Substitutions in a helical minibinder against a PadR family regulator

The target was a PadR family transcriptional regulator from a Microthrixaceae bacterium, possibly one domain of it.

Target sequence: MTQEEPGAPRRGAGRRGPGGHGGGRGGGPRRGGGRGRRGGARRGDARLAALTLLAEEPMHGYQIMNELADRTNGVWQPSPGSIYPILQQLTDEGLVACEKSEGRKVFSLTSDGEQAVAELQSDTPVWEQFIGTGDRVDLRTEVGSLAAAAKQVGMIGTTEQAAKAAEVIVEARKRLYQLLAE

Starting design: SKRELIEELIRIFDEIMAELFAGYRAAQAALASGSGDAPTLEAAIEKYEKALDKMADEREELEKMLKELD

Co-folded model of the target and the binder:
Amino acid sequence: MTQEEPGAPRRGAGRRGPGGHGGGRGGGPRRGGGRGRRGGARRGDARLAALTLLAEEPMHGYQIMNELADRTNGVWQPSPGSIYPILQQLTDEGLVACEKSEGRKVFSLTSDGEQAVAELQSDTPVWEQFIGTGDRVDLRTEVGSLAAAAKQVGMIGTTEQAAKAAEVIVEARKRLYQLLAE
Amino acid sequence: SKRELIEELIRIFDEIMAELFAGYRAAQAALASGSGDAPTLEAAIEKYEKALDKMADEREELEKMLKELD
């Protein structure tokens, strides 16, 4: 029961190197200085991203932030201070609904929200502007799904199934390195 | 003013939630890399998720208080 204080994450240690230009490199008063159109997200971008993600499936607010960080390889990590007000605004507009279960809020599109997403004129998710080149295949989703499957086999599978799963993963890794060797 | 106090509380909540989210991401990365004890990391991830939801609820209540001041 010791060591369960949740409110004090390791600050500098648990944080990835933000010196990697995440929040800006000089600090300036308008933290997005010069980067609002290429390196920084706008409020409208976060609104579109939330709607687009919720069109895929219902999500918690932290899941929306998690998906944006994952899909942009860390380039866009929206804060709670930006995401939660947007979710509230979308709820007030009738585009998003919120259901509470066991103290957890799940957000989903309403019929009006689904229509708003269907009326978007862009087929490109707004977060792709942060990936660098929109032509690169995003392997993170596939790697994440593989990790989840391996975790399930390890947790509820037999010892034999776990050993087989390890062989599958090793073989996949070897094949990936063969691709890089040409 | 009452408005200014509530606005500062919201800002503080946002800072704390940002730190909780960073810890959540770090625990996920440690679990994925095989670092540390998996059951311990999974419990921490769940605690982070619950804390984020709870603070988001409280943040929403602060926003409602601001609207009632208008």

All structures and outcomes here were computed, so statements about binding are predictions and not measurements.

The 70-residue binder lay against the target with two helices. On helix 1, M17 rested on target P80 and Y84, F21 on M65, and Y24 on Y62 and N66, while R25 paired with D70. On helix 2, E49, L52 and D53 gathered around target Y62, and E49 and D57 formed salt bridges to R104 and K105 on a target strand. Substitutions below are always in the binder.

With F21→Y applied, predicted binding went up. The phenylalanine had touched only target M65. Tyrosine kept that contact, reached P80, and hydrogen-bonded to N66, including its backbone. The added hydroxyl probably suited a site where nonpolar surface bordered polar groups, although the pose also shifted and binder D53 gained a hydrogen bond to target Y84. This candidate became the working design.

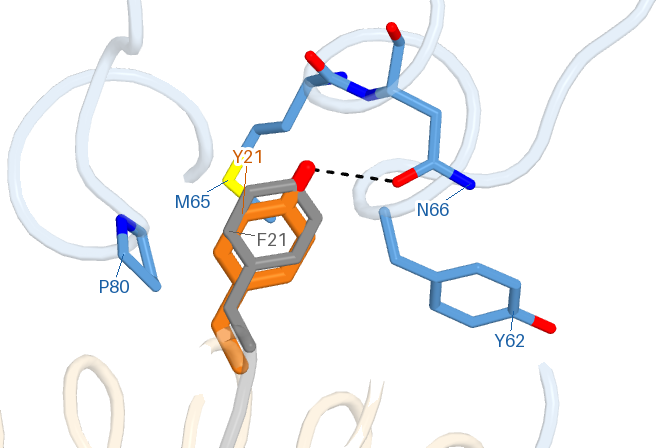
F21→Y with target Y62, M65, N66 and P80, showing the old side chain in gray, the new one in orange and target residues in blue. The close-ups each come from a single predicted structure, whose polar contacts are dashed; the text counts only contacts that most of the models share.

Computed against the working design, A27→S came out flat for binding. Neither side chain at this helix 1 position made a steady target contact, so the hydroxyl apparently had nothing to offer. Alanine stayed.

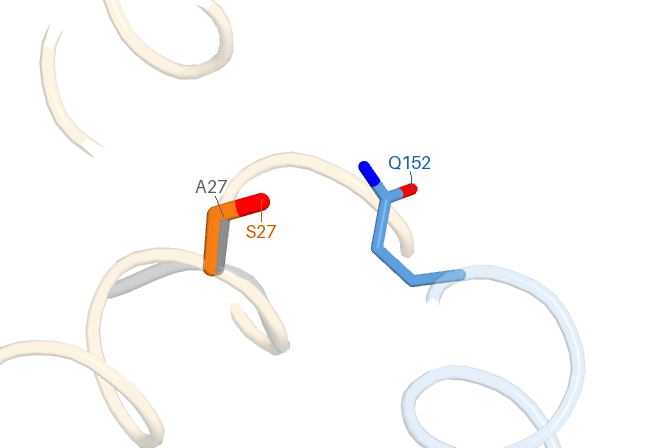
A27→S near target Q152, with the old binder laid onto the new pose.

For E49→D, the prediction was a large setback. Glutamate had lain against target Y62 and paired with R104, but with aspartate the complex could not be placed with confidence. The same charge on a shorter side chain may have fitted these surroundings poorly, though no reliable contacts were available to check. The candidate was dropped.

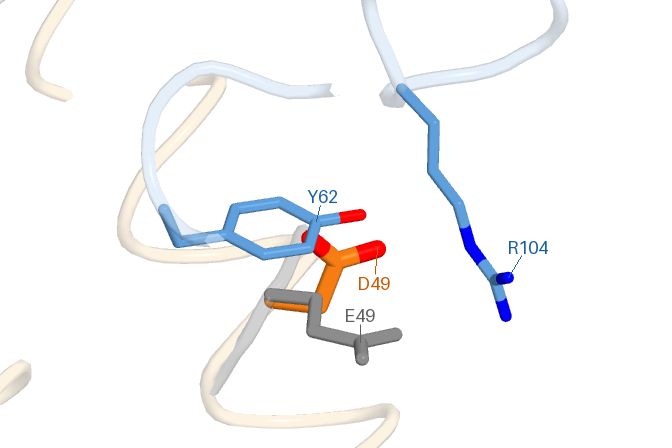
E49→D with target Y62 and R104, the variant laid onto the earlier design's pose.

When Y24→I and E49→D were applied together, predicted binding rose sharply. Y24 had touched target Y62 and hydrogen-bonded to N66, whereas the smaller isoleucine touched only Y62. D49 retained the Y62 contact and R104 salt bridge and added a hydrogen bond to target H60. Binder Q28 now bonded to N66, and I45 reached Y62.

Since D49 had fared badly beside Y24, its effect depended on position 24. Perhaps removing the bulky ring let both helices settle around Y62, bringing the short aspartate within reach of its partners. I24 was not tested alone. Both substitutions entered the working design.

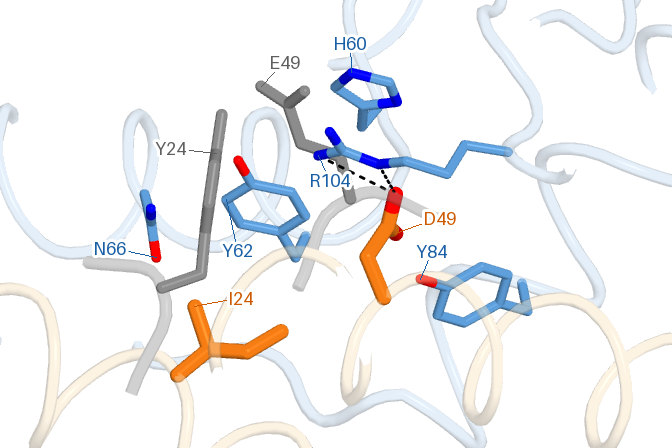
Y24→I and E49→D with target H60, Y62, N66, Y84 and R104.

Compared with this new working design, E46→D with D49→Q was computed to be negative for binding. On helix 2, D46 traded glutamate's closeness to the like-charged target E102 for a salt bridge to R104. Q49 still touched H60, Y62 and R104 and kept the H60 hydrogen bond, but as a neutral amide it lost the salt bridge. Binder I45 also left Y62. The pair alone could not show which substitution was responsible, and neither was kept.

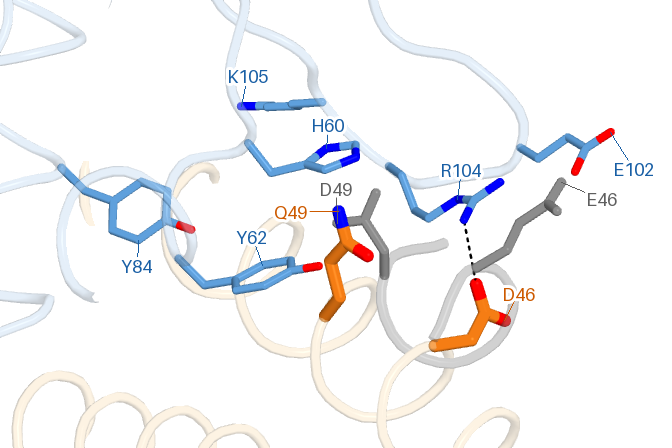
E46→D and D49→Q with target H60, Y62, Y84, E102, R104 and K105.

L52→Y with D53→E amounted to a large predicted setback. L52, on helix 2, had nestled against target P80 and Y84. Tyrosine instead met Y62, M65 and Y84, hydrogen-bonding to the last, while E53 kept the bond to the K105 backbone and leaned on R104. The pose shifted, and the binder lost its Y21–P80, Q28–N66 and I45–Y62 contacts. The two larger side chains may have crowded the center of the interface, outweighing their new contacts. Both were discarded.

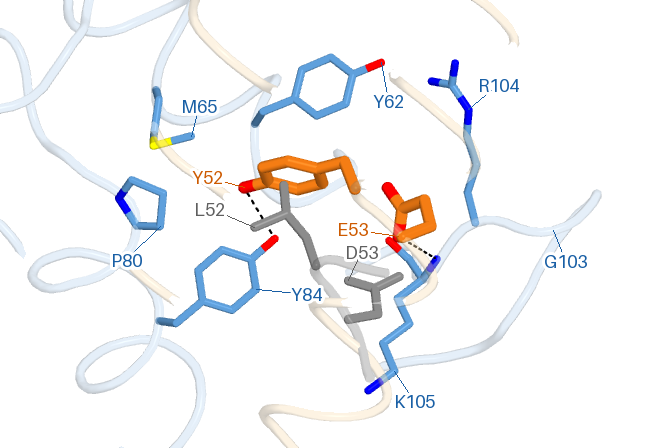
L52→Y and D53→E with target Y62, M65, P80, Y84, R104 and K105.

With A22→G and E60→Y applied, predicted binding stayed level. Position 22 had no steady target contact either way. On helix 2, E60 had touched target Q88 and sat close to the like-charged D92. Tyrosine kept Q88 and hydrogen-bonded to D92. That looked favorable, but any benefit was small or offset, perhaps by glycine's poor helix propensity. The working design was unchanged.

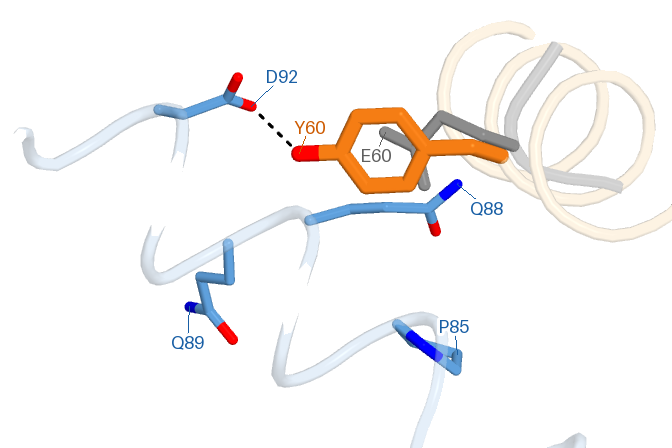
E60→Y with target P85, Q88, Q89 and D92.

Computed on its own, E46→D was flat for binding and was not adopted. Aspartate again moved the charge away from target E102 and formed a salt bridge to R104, to no evident advantage. This pointed to D49→Q as the likely cause of the earlier pair's decline.

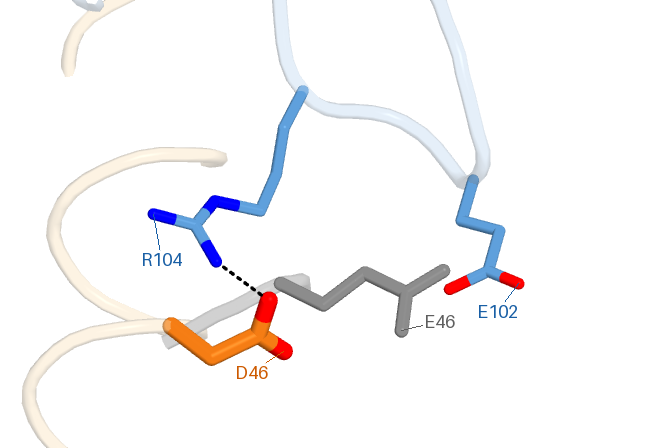
E46→D with target E102 and R104.

The prediction for D49→G was a setback. Without a side chain, the position lost target H60 and R104 and only grazed Y62. Binder I45 lost Y62 as well, and a regained hydrogen bond from D53 to target Y84 did not compensate. The aspartate seemed to hold this part of helix 2 in place, and it stayed.

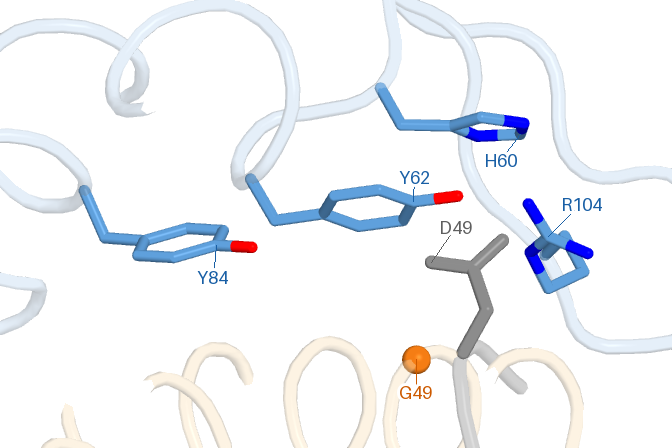
D49→G with target H60, Y62, Y84 and R104.

When D53→A was applied, predicted binding held steady. Alanine still touched target K105 but gave up the hydrogen bond to its backbone, while binder D57 gained a salt bridge to target K100. The lost bond was presumably either minor or compensated. D53 was retained.

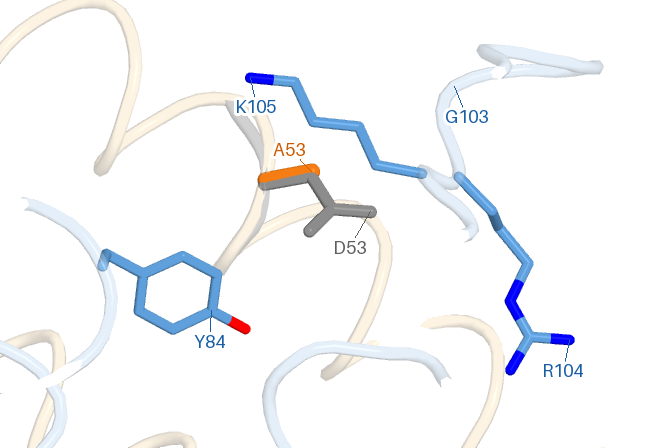
D53→A with target Y84, G103, R104 and K105.

Against the working design, M17→F with E46→D was computed to be strongly negative for binding. Methionine had spanned target P80 and Y84, whereas phenylalanine met P80 and G81 and lost Y84. D46 paired with R104 as before. Because E46→D alone had been neutral, M17→F was the probable cause. A rigid ring may have been unable to follow a surface that flexible methionine fitted. The candidate was set aside.

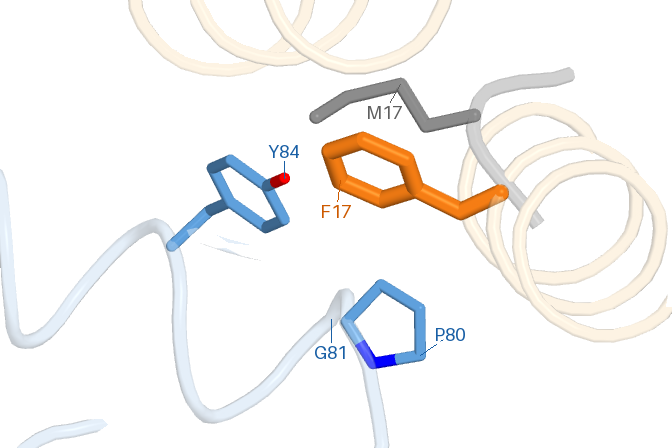
M17→F with target P80, G81 and Y84.

A18→S with I45→V proved a neutral change in the prediction. Alanine had brushed target P80, and serine brushed S79 and P80. Valine preserved isoleucine's contact with Y62, suggesting that a slightly smaller branched side chain sufficed there. Neither substitution was carried forward.

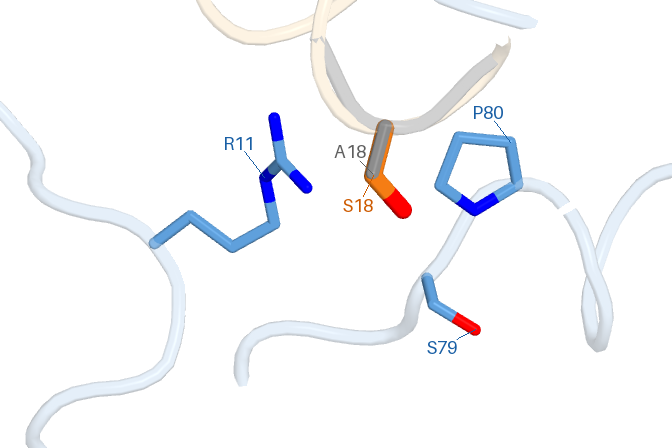
A18→S near target R11, S79 and P80, with the old binder laid onto the new pose.

With R25→N and E60→L applied, predicted binding was about the same. Asparagine lost arginine's salt bridge to target D70 and its hydrogen bond to N66, which it now scarcely touched. Leucine kept the Q88 contact and removed the negative charge near D92. Either a loss and a gain cancelled, or neither position mattered much. The working design stood.

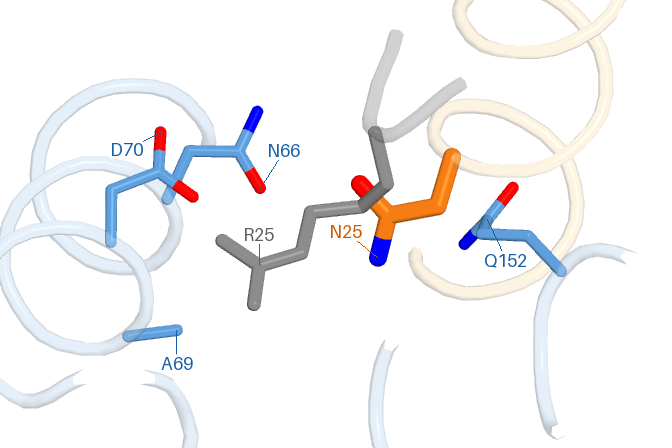
R25→N with target N66, A69, D70 and Q152.

The computed outcome of A27→D with D49→T was negative for binding. D27 formed a salt bridge to target K151, where alanine had made no steady contact. T49 still touched Y62 and R104 but lost both the H60 hydrogen bond and the salt bridge, and binder I45 again left Y62. A27→D was not tested alone, but the result matched the other uncharged replacements at 49. Both substitutions were dropped.

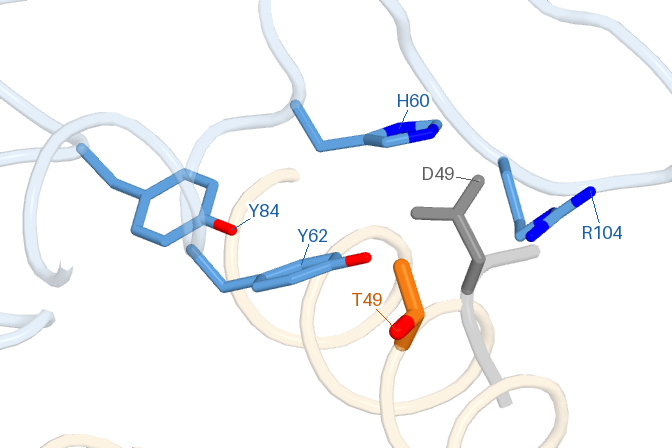
D49→T with target H60, Y62, Y84 and R104.

For A18→L, the prediction was a neutral change. The pose shifted, yet leucine skimmed target P80 just as lightly as alanine had. The extra nonpolar bulk seemed to find no pocket to fill, and alanine remained.

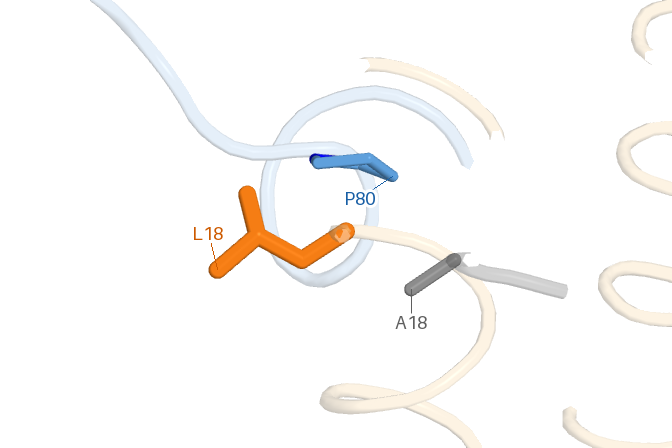
A18→L with target P80.

When R25→E and D49→E were applied, predicted binding fell steeply, and no reliable pose emerged. R25 had bonded to target N66 and D70, and D49 to H60 and R104. E25 may have been repelled by D70, a penalty that neutral asparagine would have escaped. E49 had worked beside Y24 but might have been too long for the arrangement with I24. The two effects could not be separated, and the candidate was discarded.

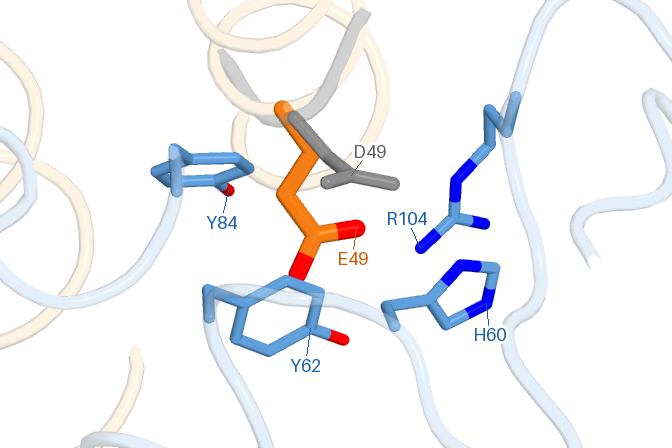
D49→E with target H60, Y62, Y84 and R104, the variant laid onto the earlier design's pose.

The best design overall carried F21→Y, Y24→I and E49→D. Its predicted binding was far better than that of the starting design, and its interface was modelled with confidence.

Final design: SKRELIEELIRIFDEIMAELYAGIRAAQAALASGSGDAPTLEAAIEKYDKALDKMADEREELEKMLKELD

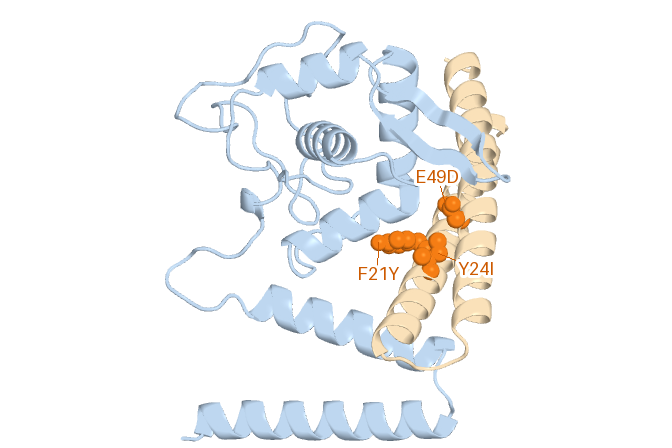
The whole final complex, with the target in pale blue, the binder in pale orange and side chains that differ from the start as orange spheres.

The predictions favored a close fit around target Y62, M65, P80 and Y84, with polar bonds along the border. On the binder, this meant tyrosine at 21 to cover M65 and P80 while bonding to N66, and isoleucine at 24 against Y62. It also meant aspartate at 49 to engage H60 and R104, but only in company with I24. Flexible methionine at 17 and leucine at 52 appeared to suit the P80 and Y84 surface.

The predictions argued against D49 beside Y24, uncharged residues at 49 and phenylalanine at 17. They also disfavored Y52 with E53, and E25 with E49, each tested only as a pair. Positions 18, 22, 27, 45, 46, 53 and 60 each tolerated at least one replacement, as did 25 with asparagine, but new hydrogen bonds or salt bridges at these positions brought no predicted gain.